Target, a phage baseplate plug family protein from Enterobacterales: MTSSVSRLPLTTENQEFDSSISGVTYKFRLLWRGEFWTLDMMDSSGDAIINGIPLVTGVDLLGQYAHLSLGFSLYVINSTGDDDPTDTTLGVTSNLYIVTE

Starting binder, a nanobody (VHH): EVQLAESGGGLVEPGGSLRLSCAASGRGFYIVVMGWGRQAPGKQRELVATIDIDGEDNYVDSVKGRFTISRDNAKNTVYLQMNSLKPEDTAVYYCNAKTIYRGSPYSESWGQGTQVTVSS

Folding the sequences together gives this model.
Amino acid sequence: MTSSVSRLPLTTENQEFDSSISGVTYKFRLLWRGEFWTLDMMDSSGDAIINGIPLVTGVDLLGQYAHLSLGFSLYVINSTGDDDPTDTTLGVTSNLYIVTE
Amino acid sequence: EVQLAESGGGLVEPGGSLRLSCAASGRGFYIVVMGWGRQAPGKQRELVATIDIDGEDNYVDSVKGRFTISRDNAKNTVYLQMNSLKPEDTAVYYCNAKTIYRGSPYSESWGQGTQVTVSS
């Protein structure tokens, strides 16, 4: 399969949702920590895969987890600048993108 | 790396319209956000409109309701329809792309620019 990019539709509130990526269902949880967002990723049963990933702009959020062989990458892109997402910009101008193989 | 080629600039009277186009070419990347910035004489370049791969657009207040950005993902091309042009819109307009390569930091590219002049 050629690569693709898609957006995870987020809001400016703490949230938890399921997403299917290449046929595998994951649970994601976004938590505002007062100055930055964190992302938790869980399997379909709710068991943790990775907790506490800081949402920072422009880097592969999963870059240090290549040993898990997940088959996708996650990026935050700010459409209007380079700032990291805040509690007013997540899902508005700072969006989370999935890159699949 | 991505190459950006703008077209469509020109001279137009106030109240007129122009349509800018920008084609992106290159290999080995995904273009997540495309957009247009502008730089008027003596001012810093500012992004005025952006559009992501899903068509989610964003505009600065000064162009809302007058400019429409659109994107053809199959052609890697972005368009800016500029209506109700004002002398204040006079600037060099630059195509912008934010691209990612899996496993690497993203990059941002700007085109060479196309002049838009709104004058009576």

The site is a set of target strands and their adjoining loops. V5, Y75, I77, Y97 and V99 offer a largely hydrophobic surface, bordered by R7, the S79–D82 loop and E101. The nanobody meets it with all three CDRs and framework residue L47. Numbering is sequential along each chain and follows no antibody scheme.

Every structure and binding outcome here comes from computation, not experiment. Each mutant is built on the baseline, the best design so far, and compared with it.

## Mutant 1: D52G/I100N

Should D52G/I100N be adopted, the target is predicted to be held far more weakly. In the baseline, binder D52 in CDR2 forms a salt bridge with target R7 and a hydrogen bond with target Y97, while binder I100 in CDR3 rests on target Y75 and V99. The mutant yields no reliable bound structure. Losing the charge, making a hydrophobic contact polar, or both could be responsible.

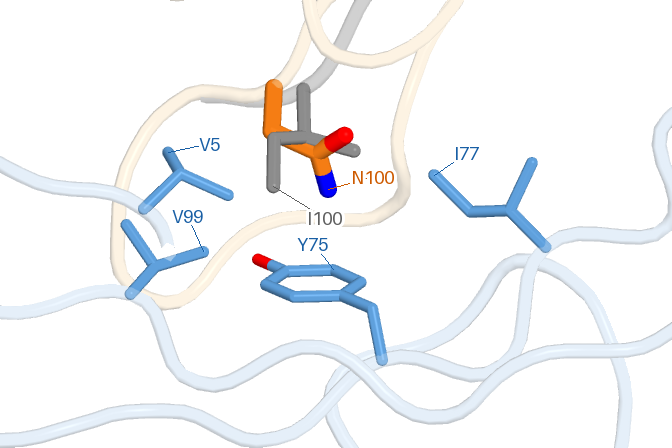
Binder I100N near target Y75, I77 and V99, with the old side chain gray, the new one orange and target residues blue. These views use one predicted model apiece and draw its polar contacts as dashes; some don't hold up in repeat predictions, and the text doesn't count them.

## Mutant 2: V33R/S104Y

By the model's reckoning, V33R/S104Y is a much weaker binder than the baseline. In CDR1, R33 keeps valine's contact with target S79 and adds hydrogen bonds to the target backbone at N78 and S79. Binder position 104 still bonds to target Y75 through its backbone. Despite new polar contacts elsewhere, binder V32 and D52 lose target Y97, and binder L47 leaves target T80. The larger side chains may disturb how the binder sits.

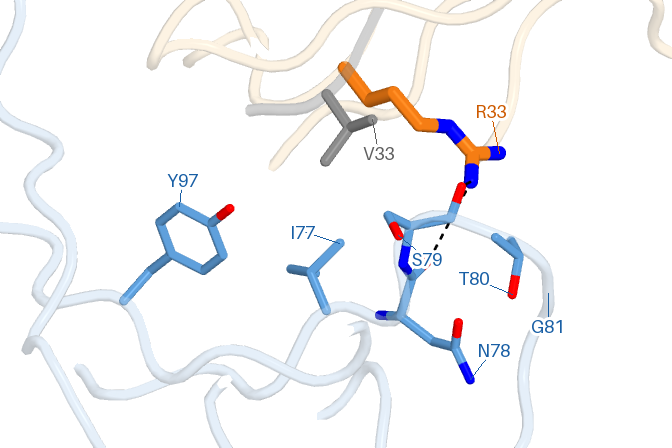
Binder V33R beside target N78, S79 and T80.

## Mutant 3: V33A/D52S/D54N

A quick pass on V33A/D52S/D54N predicts severe harm to binding. The changes shrink the binder side chain that touches target S79 and neutralize both CDR2 aspartates that pair with target R7. No dependable complex emerges, and the three effects cannot be separated.

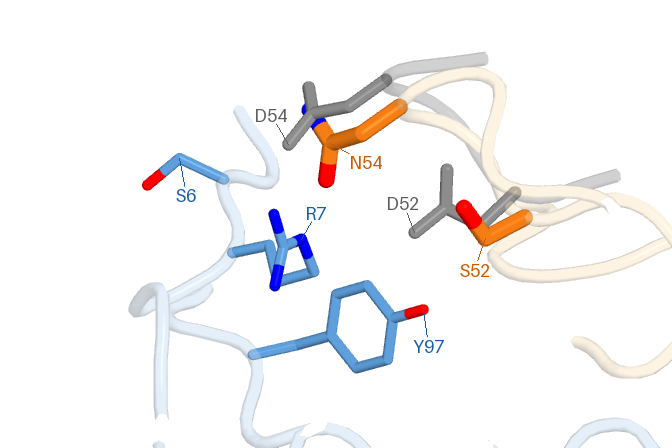
Binder D52S and D54N near target R7 and Y97.

## Mutant 4: Y30I/K98H/R102Y

Once Y30I/K98H/R102Y is introduced, the nanobody is expected to become a far weaker binder. Binder I30 lacks tyrosine's hydrogen bond to target S3 and its contact with target V99. Binder H98 still touches target I77 but loses lysine's bonds to the target backbone at N78 and G81. Binder Y102 only lies against target E101, where arginine forms a salt bridge and also bonds to target S73. The polar losses plausibly add up.

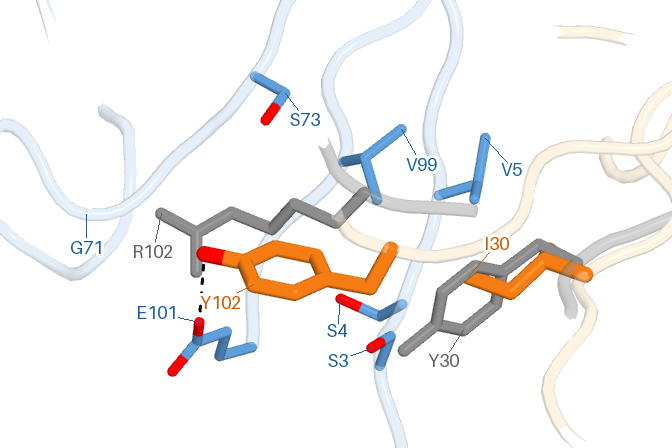
Binder R102Y and Y30I with target S3, V5, S73, V99 and E101.

## Mutant 5: V33Q

With V33Q, the binder is computed to bind much more weakly than the baseline, and it cannot be placed on the target with confidence. Binder V33 normally sits against target S79. This lone change shows that the position is sensitive. Together with the arginine and alanine mutants, it suggests a space suited to valine's compact, branched shape.

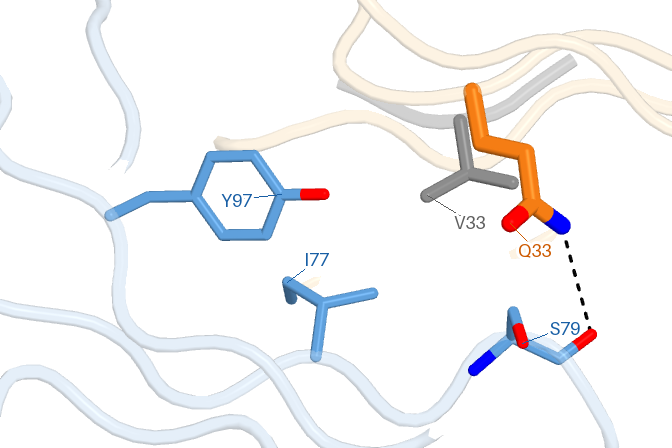
Binder V33Q near target I77, S79 and Y97.

## Mutant 6: V32F/T50H

Predicted binding after V32F/T50H is far worse than that of the baseline. Both residues touch more of the target: binder F32 adds V5 and I77 to its Y97 contact, and binder H50 adds T80 to S79. However, binder D52 loses its hydrogen bond to target Y97, and binder I100 loses target V99. The rings may gain their contacts by displacing more useful ones.

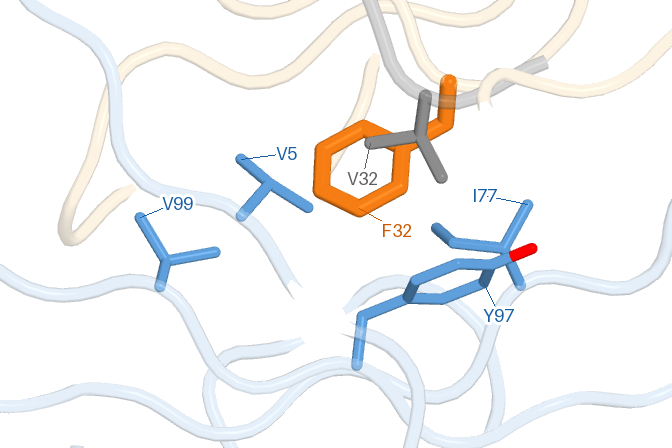
Binder V32F among target V5, I77, Y97 and V99.

## Mutant 7: K98S/P105N

Should K98S/P105N be adopted, the model expects a much looser hold on the target. Binder K98 lies along target I77 and bonds to the target backbone at N78 and G81, whereas serine hardly reaches I77. Binder position 105 makes little contact either way, and binder V33 loses target S79. Losing lysine's reach is a likely cause, though removing proline may also loosen CDR3.

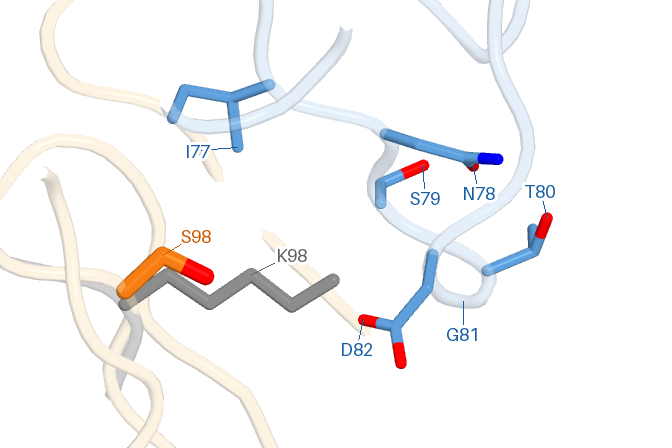
Binder K98S beside target I77, N78 and G81.

## Mutant 8: I53Y/R102W

The model rates I53Y/R102W a weaker binder than the baseline. In CDR2, Y53 turns glancing contacts into packing against target V5, S6 and Y97, and bonds to the backbone of target R7. Binder W102 touches only target E101, giving up arginine's salt bridge and its contacts with target F72, S73 and V99. Those losses may outweigh the gains.

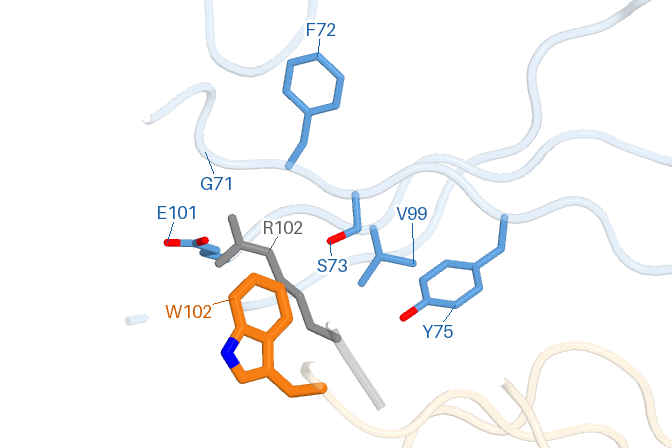
Binder R102W near target F72, S73, V99 and E101.

## Mutant 9: Y106R

At a first computed look, Y106R seems to help binding. This CDR3 position keeps its backbone hydrogen bond with target G58 and its packing against target G58 and I77, while its hydrogen bond to target D82 becomes a salt bridge. A positive charge probably suits D82, especially with the binder's own acidic E108 nearby. Binder I100 also gains target I77, although binder K98 loses two bonds to the target backbone. Y106R joins the baseline.

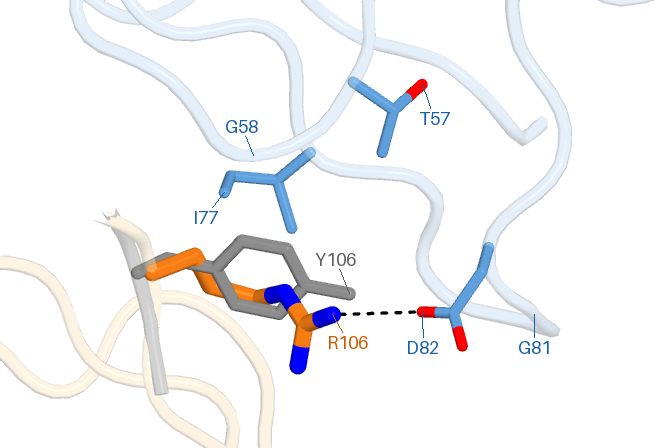
Binder Y106R with target G58, I77 and D82.

## Mutant 10: T50L

Once T50L is introduced, the nanobody becomes a weaker binder in the model. Leucine touches target S79 just as threonine does, but contacts shift elsewhere. Some are gained, while binder Y101 and S104 lose their backbone hydrogen bonds to target Y75. As with histidine, a larger residue at this CDR2 position may nudge the binder out of place.

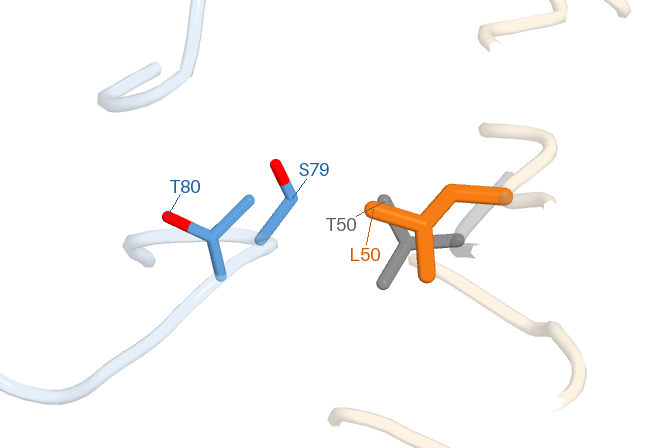
Binder T50L beside target S79 and T80.

## Mutant 11: N58S/R106I

The N58S/R106I mutant is predicted to bind about as strongly as the baseline. Binder position 58 only grazes the target before and after. Binder I106 loses the salt bridge to target D82 but adds contact with target Y75, and binder K98 regains its bonds to the target backbone. These gains may offset both the lost charge pair and reduced packing by binder I53. Neither change is kept.

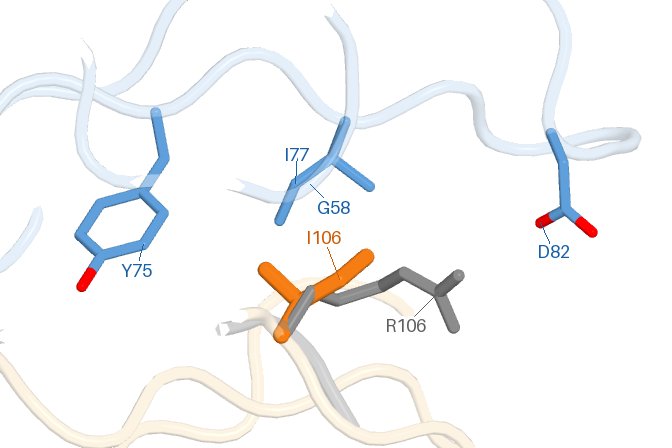
Binder R106I with target G58, Y75, I77 and D82.

## Mutant 12: I100L

Modelled binding after I100L is roughly on par with the baseline. Leucine covers the same target residues, Y75, I77 and V99, so this patch appears to accept either aliphatic shape. Binder D52 and R102 each lose a hydrogen bond with little net effect. The baseline keeps I100.

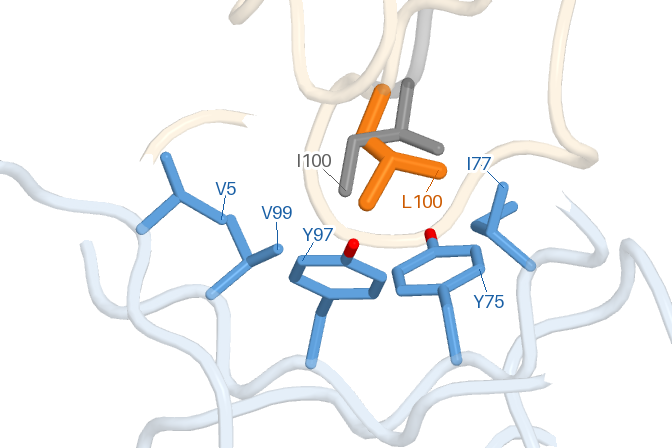
Binder I100L against target Y75, I77 and V99.

## Mutant 13: D54G/E56L/T99S

Should D54G/E56L/T99S be adopted, the target is expected to be held more tightly. Binder G54 gives up a salt bridge with target R7, but binder L56 lies against that arginine, which glutamate only brushes. Binder D52 adds packing with target Y97, and binder position 99 has no lasting target contact. R7 may be better served by one acid and a hydrophobic neighbor than by a cluster of acids, though no change is tested alone. All three enter the baseline.

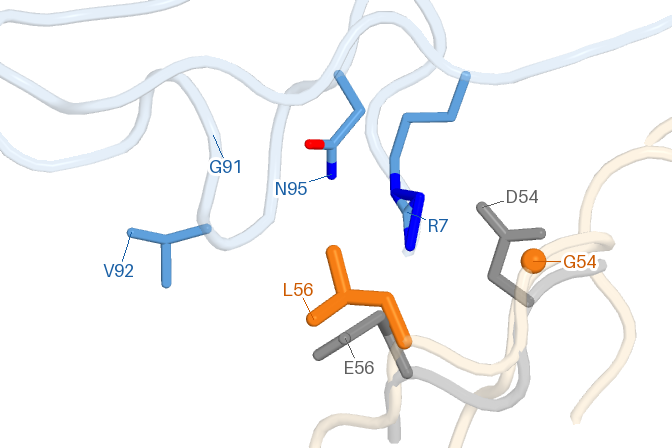
Binder E56L and D54G around target R7.

## Mutant 14: I53R/R106L

By the model's estimate, I53R/R106L binds more weakly than the baseline. Binder R53 makes only slight contact with target V5. Binder L106 retains target G58 and I77 but loses the salt bridge to target D82, without the Y75 contact that isoleucine gains in mutant 11. That uncompensated loss may matter, as may the new positive charge in the loop facing target R7.

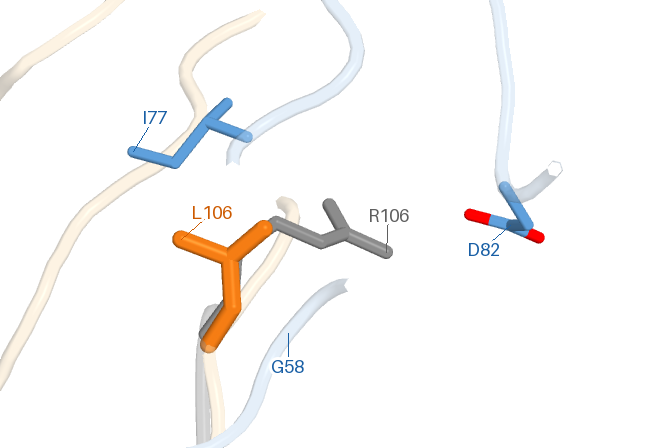
Binder R106L with target G58, I77 and D82.

## Mutant 15: F29Y/N58W

A quick computed check of F29Y/N58W points to improved binding. Binder position 29 makes no consistent target contact with either ring. In CDR2, W58 settles against target T80, where asparagine only skims nearby loop residues. The broad indole surface is the likelier contributor, although it is not isolated, and binder Y101 and R102 each lose a hydrogen bond. Both changes join the baseline.

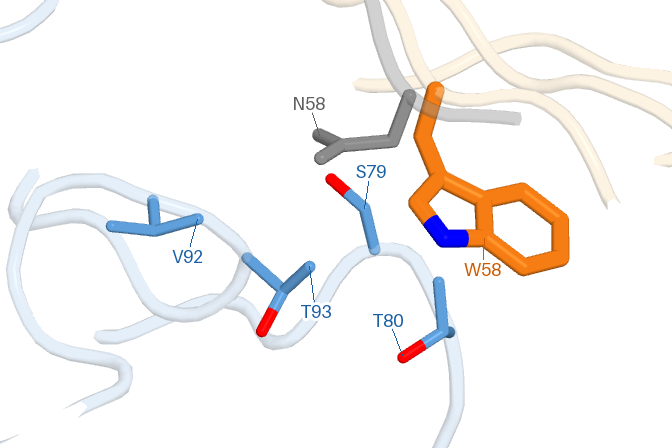
Binder N58W near target S79, T80, V92 and T93.

## Mutant 16: Y30H/S104E

Once Y30H/S104E is introduced, predicted binding is neither clearly tighter nor weaker. Binder H30 keeps target S4 and V5, trading V99 for packing and a hydrogen bond with S3. Binder E104 preserves the bond to target Y75, which uses the binder's backbone and so needs no particular side chain. Neither change is kept.

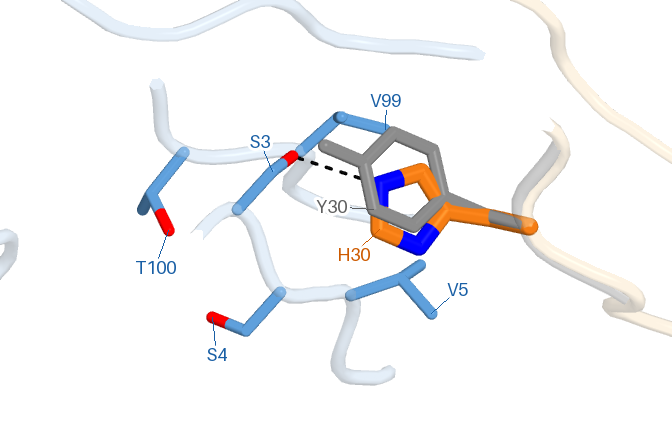
Binder Y30H with target S3, S4, V5 and V99.

## Mutant 17: Y30H

With Y30H alone, the binder is computed to bind about as strongly as the baseline. The same exchange of target V99 for S3 appears, suggesting an even trade and little effect from S104E in the previous mutant. The baseline keeps Y30.

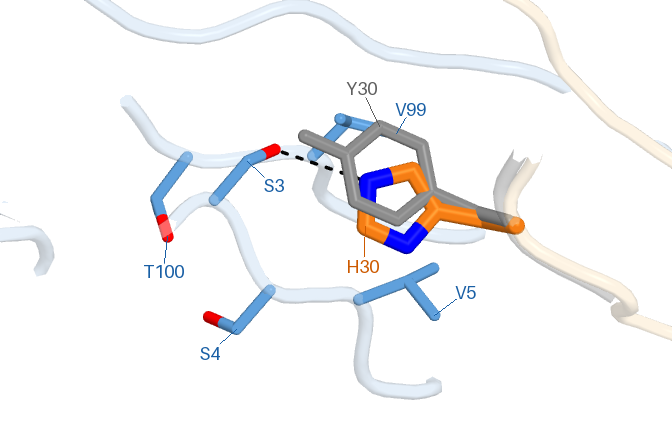
Binder Y30H near target S3, V5 and V99.

## Mutant 18: Y101F/R102K

Expected binding after Y101F/R102K is comparable to the baseline. Binder position 101 scarcely touches target Y75 with or without its hydroxyl. Binder K102 reproduces arginine's packing and salt bridge with target E101. Set beside the aromatic replacements, this suggests that positive charge is what counts there. The baseline stays unchanged.

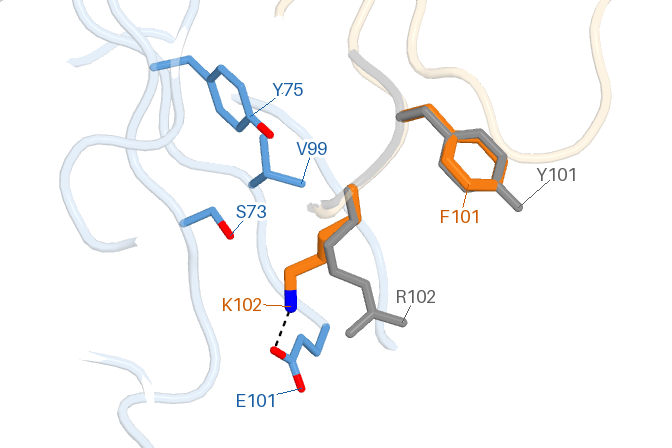
Binder R102K and Y101F with target Y75 and E101.

## Mutant 19: Y30F

Should Y30F be adopted, the target is predicted to be held about equally tightly. Binder F30 retains target S4, V5 and V99 and adds S3, so tyrosine's hydroxyl appears dispensable. The change is not carried forward.

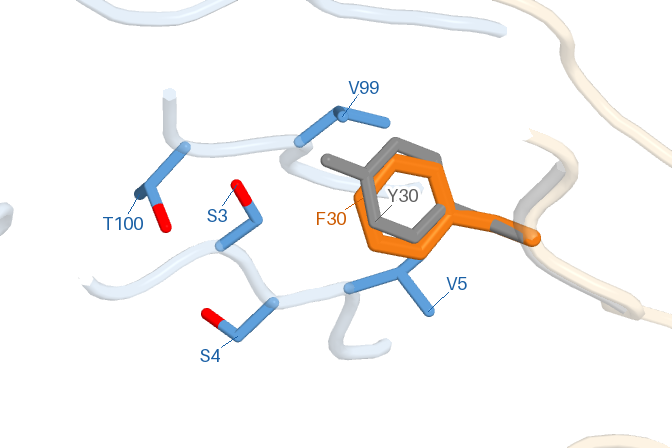
Binder Y30F against target S3, S4, V5 and V99.

## What the target wants

The best design is mutant 15, which carries F29Y/D54G/E56L/N58W/T99S/Y106R and is predicted, with a confidently modelled interface, to bind far better than the starting nanobody.

Final sequence: EVQLAESGGGLVEPGGSLRLSCAASGRGYYIVVMGWGRQAPGKQRELVATIDIGGLDWYVDSVKGRFTISRDNAKNTVYLQMNSLKPEDTAVYYCNAKSIYRGSPRSESWGQGTQVTVSS

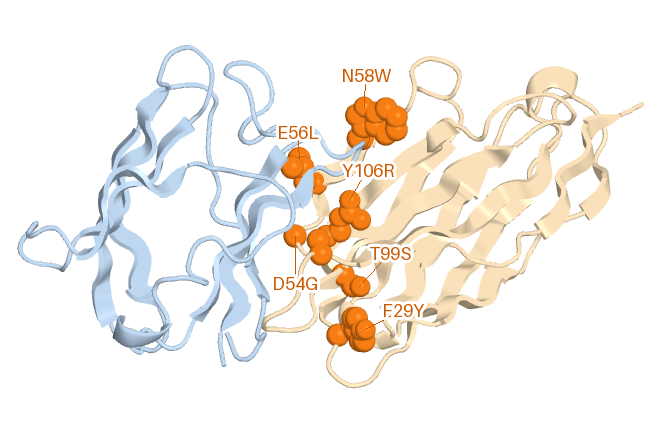
The whole final complex, with the target pale blue, the binder pale orange and side chains that differ from the start as orange spheres.

The predictions favor a hydrophobic center with matched charges around it. At binder position 100, isoleucine or leucine covers target Y75, I77 and V99. At binder position 30, tyrosine, phenylalanine or histidine serves beside target V5. Binder V32 meets target Y97, and the long K98 side chain spans target I77 to S79.

Around this center, they favor binder D52 facing target R7 and Y97, with L56 against R7, while the acid at binder position 54 can be spared in that setting. Target E101 suits arginine or lysine at binder position 102. Target D82 suits arginine at binder position 106, though isoleucine holds level when paired with N58S. Binder W58 supplies a broad contact with target T80, and CDR3 backbone bonds reach target G58 and Y75.

The predictions argue against replacing binder V33 or enlarging binder T50, both of which sit against target S79. With less certainty, since these changes come in combinations, they also disfavor removing the charge at binder position 52, shortening K98, making position 100 polar and placing aromatic rings at positions 32 or 102.